Scientist: The target is a Mycobacteriaceae Phd/YefM family antitoxin from a type II toxin-antitoxin system: MVLANSDRLVSVTDARNTFNVLLTEAREGRMTHIVKGSEVVAHLVPATARIIDQDALLTAMATAVLHREVETISQKRDSGSVGAGIDTGRLFVWAWRTDVHLFDVLFAQFVTLLSASGGRPYNAAEAFDLVRGAMSSAGLGDSEVGAADRHTRTG

The starting minibinder, our first incumbent, is: SSKEDNLAIAKLFYDVLKTNEGLRKQLKSIVKQSGPKSKVKKEPVKTFDKLLEKSEKGELTEEDKEKILEEIALLIEAIIKEMKEERQ

Structure prediction before any mutation:
Amino acid sequence: MVLANSDRLVSVTDARNTFNVLLTEAREGRMTHIVKGSEVVAHLVPATARIIDQDALLTAMATAVLHREVETISQKRDSGSVGAGIDTGRLFVWAWRTDVHLFDVLFAQFVTLLSASGGRPYNAAEAFDLVRGAMSSAGLGDSEVGAADRHTRTG
Amino acid sequence: SSKEDNLAIAKLFYDVLKTNEGLRKQLKSIVKQSGPKSKVKKEPVKTFDKLLEKSEKGELTEEDKEKILEEIALLIEAIIKEMKEERQ
């Protein structure tokens, strides 16, 4: 009998002998780790499970855009210009309108990238000042820009 | 988010996808793993993969580029819907 618990470890032999039970548990949302000797050799996952985190793909694509945009910001500082370009604003406006958790992940990464590029730690206020104008230019209204600003400073 | 916002972001994502093999491999893996029950449609991802291969070969037309951007926007929308449904 395979028990649906936090371990969810089943030998190859037990998996074969209890496969219908494992399928029923998978329909109910449980994953089973199939073990051969001391090694996990397979996973039995629900048909609705995402084996590769699609949220991670979305975040990875957005992060790749951020890398490019921070490089642009760094070049502007070397030339005496300040502030993020419109594409950076579009990214953060899109994230803010889409999902505040996504916005938080991207903004934290932005602060990290700015700090690395600038050779010093940035805080949230400094980072937000760089994108404020771009977010307005990308079409986010002043009250929502202010709300996003306050949001980045709380925590 | 609006269709216009997703299309604008699709243009940015396209630029990083065409130059980033790791991201393309992640996308291809989602296509291969998508079952009938996945809310991310297989057809948009398969079409996108074919169009990316054409891009790598320099064979994209302007119509292909418009199609690729629309497919990315649909992918974004599907991922966001699934993400929000999981969180309630």
């Amino acid at each position: 009998m395979v028990l649906a618990n936090s371990d969810r470890l089943v030998s190859v032999t037990d998996a074969r002998n209890t496969f219908n039970v494992l399928l029923t548990e998978a329909r109910e949302g449980r994953m089973t780790h199939i073990v051969k000797g001391s090694e996990v050799v397979a996973h039995l996952v629900p048909a609705t499970a995402r084996i590769i985190d699609q949220d991670a793909l979305l975040t990875a694509m957005a992060t790749a855009v951020l890398h490019r945009e921070v490089e642009t910001i760094s070049q502007k500082r070397d030339s005496g210009s300040v502030g993020a370009g419109i594409d950076t604003g579009r990214l953060f406006v899109w994230a803010w309108r889409t999902d505040v958790h996504l916005f938080d992940v991207l903004f934290a990464q932005f602060v990290t990238l700015l700090s690395a590029s600038g050779g010093r730690p940035y805080n949230a206020a400094e980072a937000f000042d760089l994108v404020r104008g771009a977010m307005s230019s990308a079409g986010l209204g002043d009250s929502e820009v202010g709300a996003a600003d306050r949001h980045t400073r709380t925590g | 988010s609006s269709k216009e916002d997703n299309l604008a972001i699709a243009k940015l994502f396209y630029d990083v996808l065409k130059t980033n093999e790791g991201l393309r491999k992640q996308l291809k893996s989602i296509v291969k793993q998508s079952g009938p029950k996945s809310k991310v449609k297989k057809e948009p991802v398969k079409t996108f993969d074919k169009l990316l291969e054409k891009s790598e070969k320099g064979e994209l037309t302007e119509e292909d580029k418009e199609k690729i951007l629309e497919e990315i926007a649909l992918l974004i929308e599907a991922i966001i819907k699934e993400m929000k449904e999981e969180r309630q």

Where does it sit?

Colleague: On a largely helical target surface, where hydrophobic L57, L58, M61, V65, L91 and W94 are bordered by charged D53, D55, R68, R97 and D99. All structures and binding outcomes here are computed, not measured.

Scientist: The first step mutates the binder with S1E, V16I and L23F. S1 grazes the target, V16 contacts target A64 and V65, and L23 target A60 and M61. What happens?

Colleague: It scores below the incumbent. E1 makes no lasting contact, I16 keeps the same partners, and F23 adds target L57 and A64. The extra bulk may fit poorly against this helix.

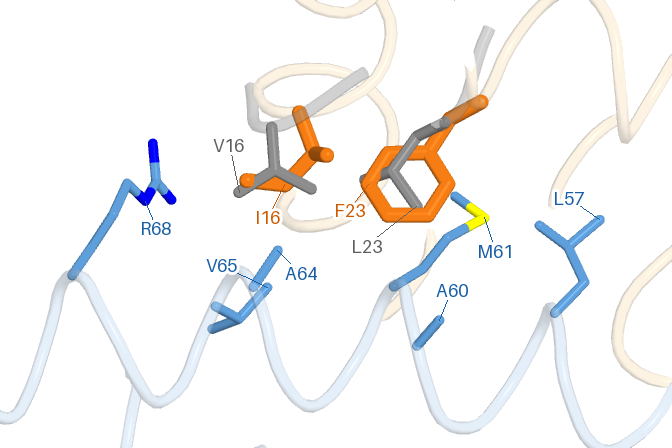
L23F and V16I near target A60, M61, A64 and V65, with old side chains gray, new ones orange and target residues blue. Only one of the repeated predictions is pictured each time, with dashes for its possible hydrogen bonds; the description keeps to bonds found in a majority of the models.

Scientist: What about L17E, I79T and K84E? L17 touches target M61, I79 target Q54 and L58, and K84 hydrogen-bonds to target T98's backbone.

Colleague: Predicted binding is far weaker, and no reliable pose emerges. Two hydrophobic side chains turn polar, and glutamate cannot donate lysine's hydrogen bond; any of these could matter.

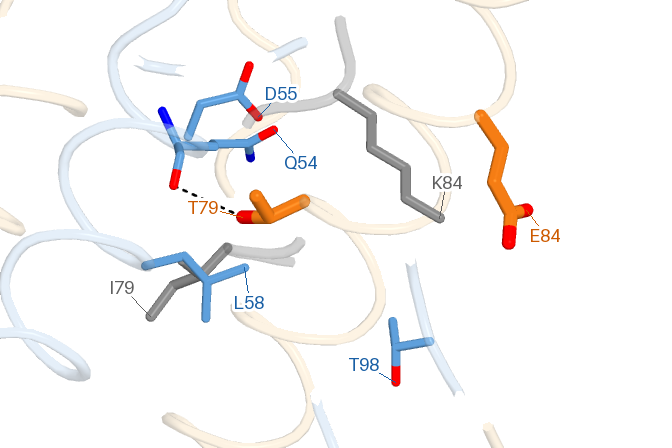
I79T and K84E near target Q54, L58 and T98.

Scientist: Next, I79N with Q33G, where Q33 rests on target I51 and bonds to the I52 backbone?

Colleague: That underperforms in silico. G33 loses contact. N79 keeps its neighbors and hydrogen-bonds to target Q54's backbone, but the binder shifts, breaking D5's salt bridge to target R97. The new bond apparently cannot offset the losses.

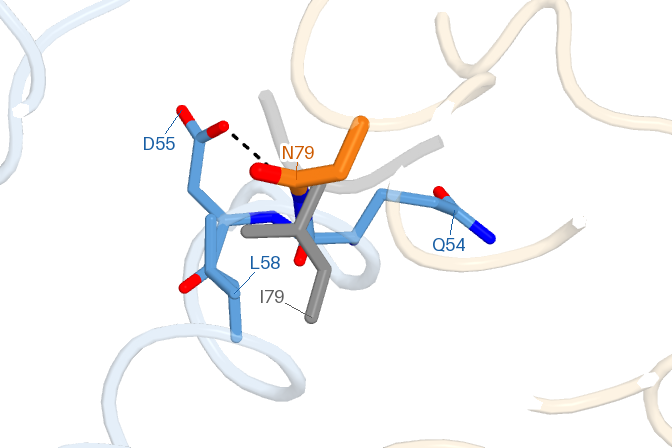
I79N near target Q54, D55 and L58.

Scientist: And L23Y with R87Y, given L23's hydrophobic contacts and R87's salt bridge to target D99?

Colleague: It is expected to be a weaker binder. Y23 hydrogen-bonds to target A60's backbone but leaves M61; Y87 lies against target D99 and H101. Losing that packing or the charge pair may be responsible.

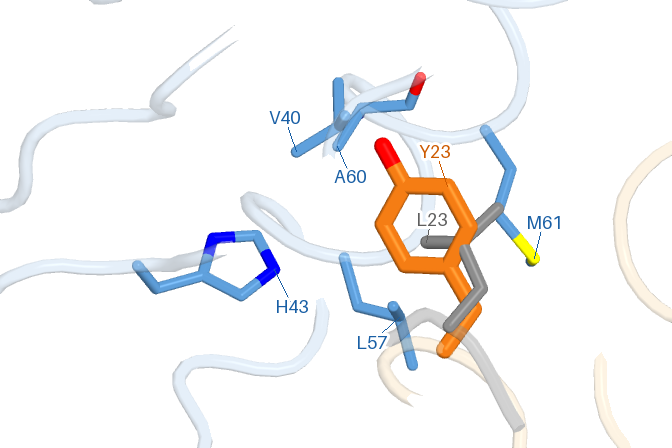
L23Y near target L57, A60 and M61, with the old binder overlaid on the new pose.

Scientist: Consider I9M, L27V and E86K. I9 meets target L91 and W94, L27 target L57, and E86 sits near the likewise negative target D55.

Colleague: This scores level with the incumbent, which stays. M9 and V27 retain their contacts, and K86 forms salt bridges with target D53 and D55. Those bridges may be too exposed to add much.

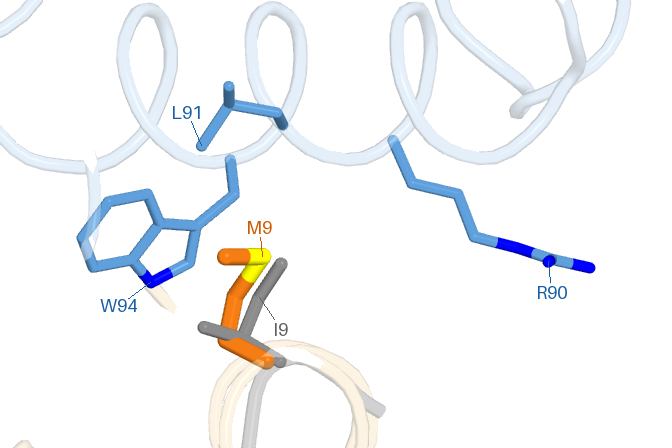
I9M near target R90, L91 and W94, with the old binder overlaid.

Scientist: How do D5M, V16H and R87K fare? D5 and R87 pair with target R97 and D99, and V16 sits on target A64 and V65.

Colleague: They score far below the incumbent. K87 keeps its bridge, but M5 trades one for contact with target W94, and H16 moves from target A64 toward R68. Binder F13 also loses target L58, suggesting disturbed central packing.

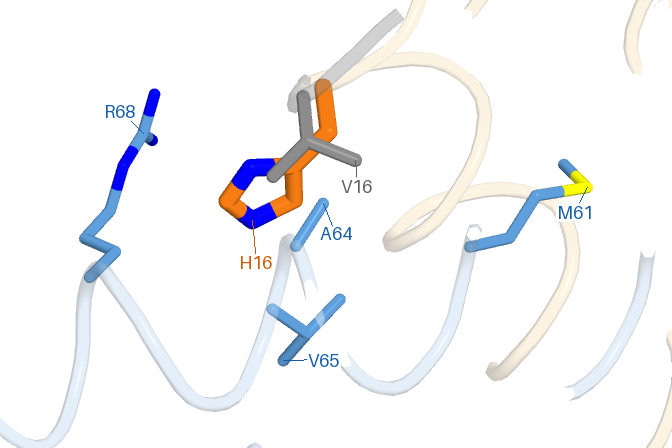
V16H near target M61, A64, V65 and R68.

Scientist: Now I30D and I76Y. I30 lies against target I52, Q54 and L57, and I76 against target L58 and W94.

Colleague: Predicted binding is weaker. D30 lands beside target D53, and Y76 retains only W94. Charge repulsion and lost hydrophobic packing are plausible causes.

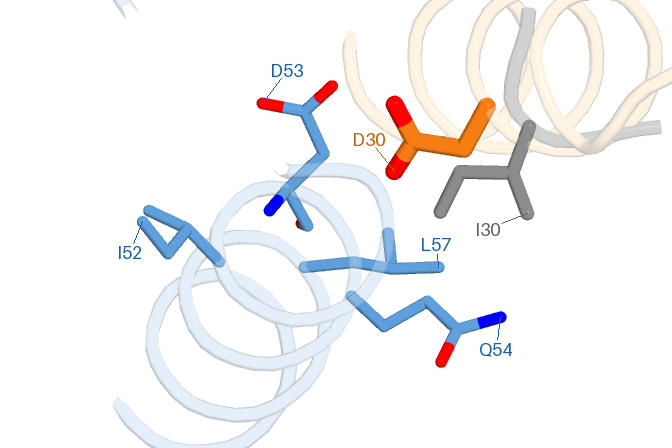
I30D near target I52, D53, Q54 and L57.

Scientist: What of F13Y, V16A and I79V? F13 nestles among target L58, M61, A62, V65 and W94, with V16 and I79 covering either side.

Colleague: The design underperforms badly in silico, with no dependable pose. Burying a hydroxyl could be costly, as could shrinking two packing residues, but their effects cannot be separated.

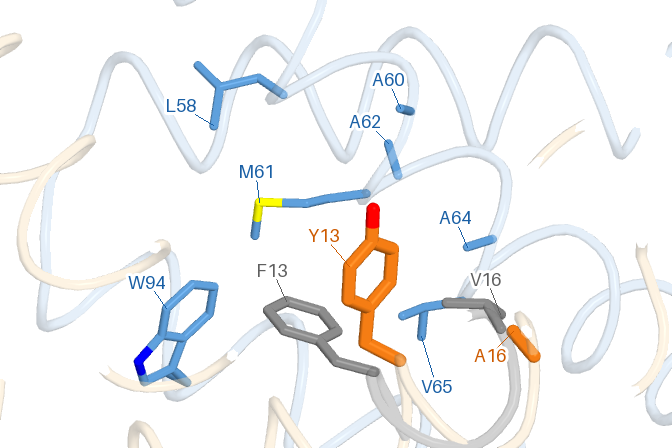
F13Y and V16A near target L58, M61, A64, V65 and W94.

Scientist: Suppose we combine S1N, Q33K and E86K, replacing S1's glancing contact, Q33's hold on target I51 and I52, and the acid near target D55?

Colleague: Predicted binding is essentially unchanged, so the incumbent stays. N1 still skims the surface, while K33 and K86 find no steady partner. Q33's contacts seem dispensable.

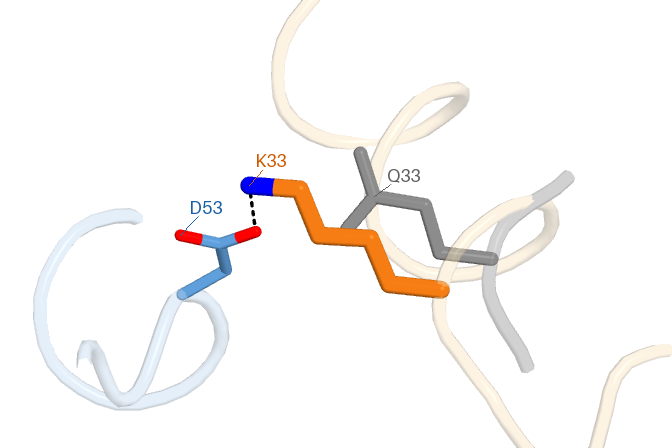
Q33K near target D53, with the old binder overlaid.

Scientist: Then D15Q, I30L and P44L? D15 bridges to target R68, I30 touches target I52, Q54 and L57, and P44, in the third helix, has no regular partner.

Colleague: This outperforms the incumbent in silico and replaces it, carrying all three mutations forward. Q15 only brushes target R68, L30 keeps just Q54, L44 makes no steady contact, and I76 loses target L58. Contacts don't explain the gain, though replacing proline might steady the helix.

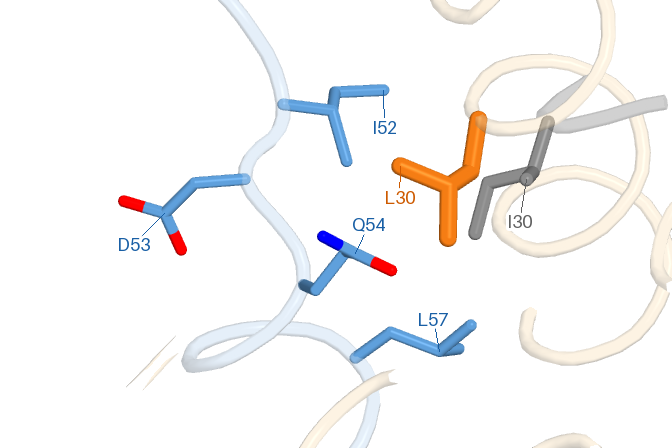
I30L near target I52, Q54 and L57, with the old binder overlaid.

Scientist: From there, L17I, I76L and R87H? L17 touches target M61 and I76 target W94, while R87 pairs with target D99 and leans on H101.

Colleague: That scores below the new incumbent. I17 keeps M61, but L76 leaves W94 and hardly reaches target L58. H87 retains H101, with a hydrogen bond to D99 replacing the salt bridge. Either loss could contribute.

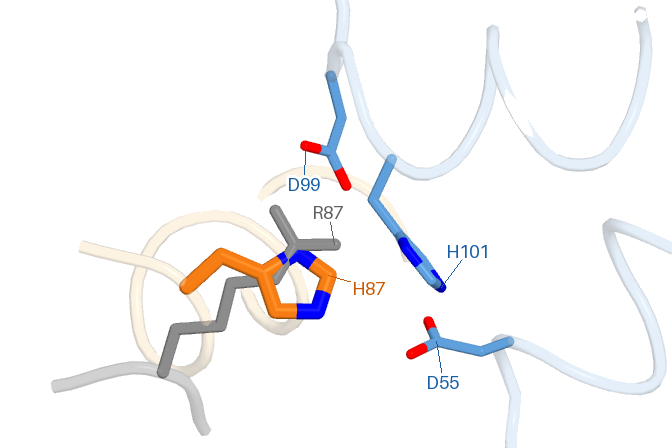
R87H near target D55, D99 and H101, with the old binder overlaid.

Scientist: How about A8V, L12K and Q15E? A8 and Q15 graze target R90 and R68 respectively, and L12 contacts target V65 and D87.

Colleague: The result is expected to be a weaker binder. Yet V8 packs against target R90, K12 gains bridges to target E69 and D87, and E15's backbone bonds to target R68. Perhaps placing a charge against hydrophobic V65 costs more than these return.

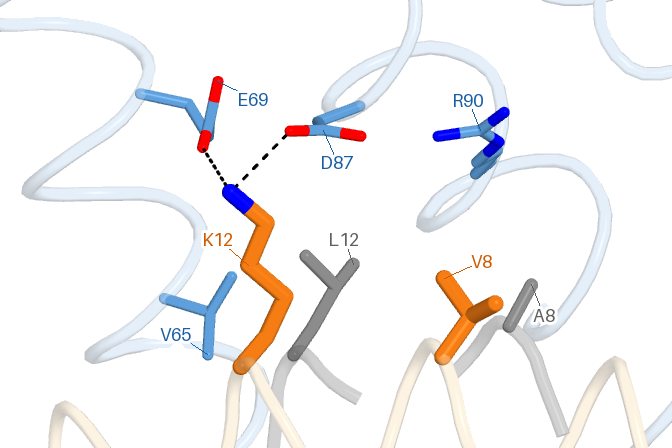
L12K and A8V near target V65, E69, D87 and R90.

Scientist: Take I9K, I80M and M83K. I9 covers target L91 and W94, I80 target T98, and M83 target D55 and D99.

Colleague: Predicted binding is much weaker, and the pose is unresolved. Lysine at 9 would face a hydrophobic patch, a likely penalty, though the other mutations may share the blame.

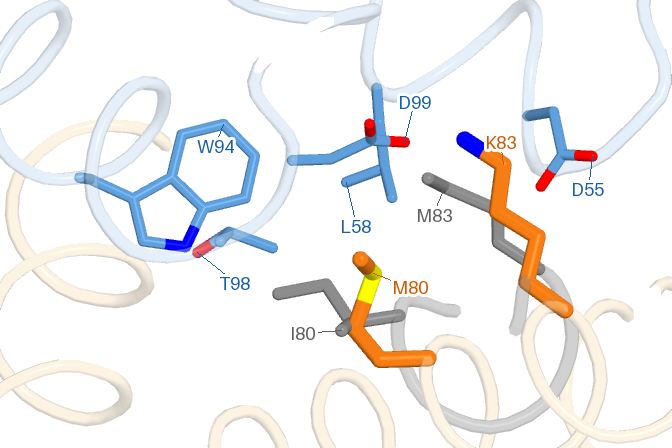
M83K and I80M near target D55, W94, T98 and D99.

Scientist: And K42R with E86K? K42 has no stable target contact, and E86 remains close to target D55.

Colleague: It scores about the same, and the incumbent is retained. R42 stays unengaged, while K86 again bridges to target D53 and D55. These peripheral charges appear to matter little.

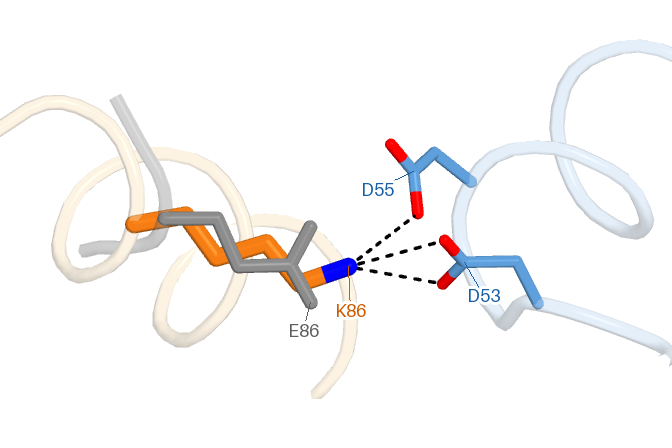
E86K near target D53 and D55.

Scientist: What about Q15D and L17Y, with Q15 skimming target R68 and L17 resting on target M61?

Colleague: This is expected to be a far stronger binder and becomes the incumbent. D15 still only grazes R68, and Y17 has no steady target contact. The pose shifts: binder L23 gains target A64, L27 gains M61 and L30 gains A56, while N6's hydrogen bond and some L12 and F13 packing disappear. Closer seating of the second helix may explain the gain, but neither mutation is isolated.

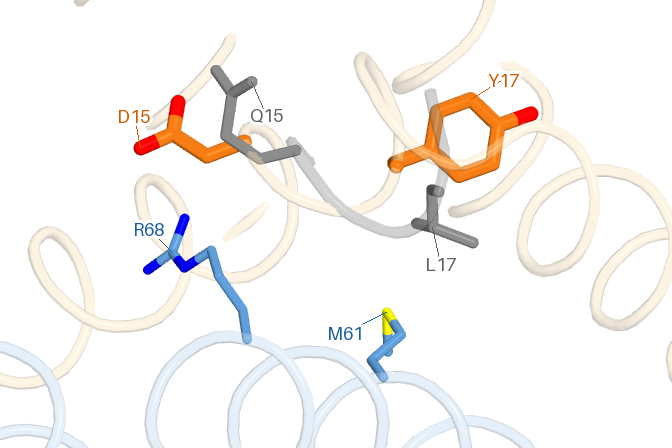
Q15D and L17Y near target M61 and R68.

Scientist: Which design is best overall?

Colleague: That one, scoring far above the start with a confidently predicted interface. Position 15 is aspartate again, leaving L17Y, I30L and P44L as the net mutations: SSKEDNLAIAKLFYDVYKTNEGLRKQLKSLVKQSGPKSKVKKELVKTFDKLLEKSEKGELTEEDKEKILEEIALLIEAIIKEMKEERQ

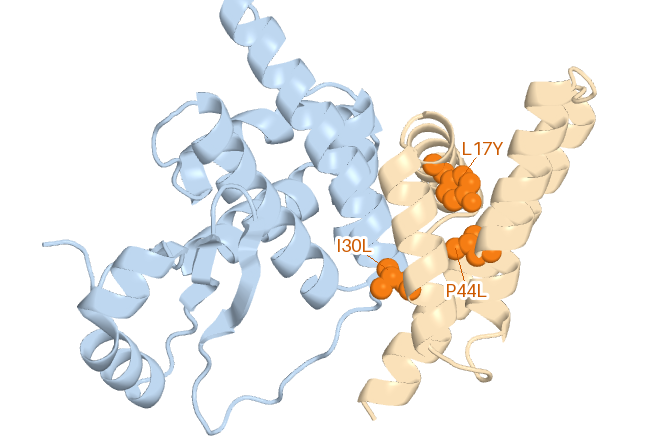
The final complex, with the target pale blue, the binder pale orange and side chains differing from the start as orange spheres.

Scientist: So what does this target want?

Colleague: The predictions favor broad hydrophobic coverage. Binder F13 sits among target M61, A62, V65 and W94. Aliphatic residues at binder 9 and 80 cover target W94, those at 16 and 23 cover A64, and I79 covers L58. Binder L27, L30 and V31 meet target L57, while L44 and F48 now reach target M61. Around this, binder D5, K41 and R87 pair with target R97, D55 and D99 respectively, and K84 bonds to target T98's backbone.

Because mutations come in groups, the cautions are tentative. The predictions favor keeping valine at binder 16 and arginine at 87, and avoiding aromatics at 23, charges at 9, 12 and 30, and smaller or polar residues at 79. Extra salt bridges at the rim bring no evident predicted gain.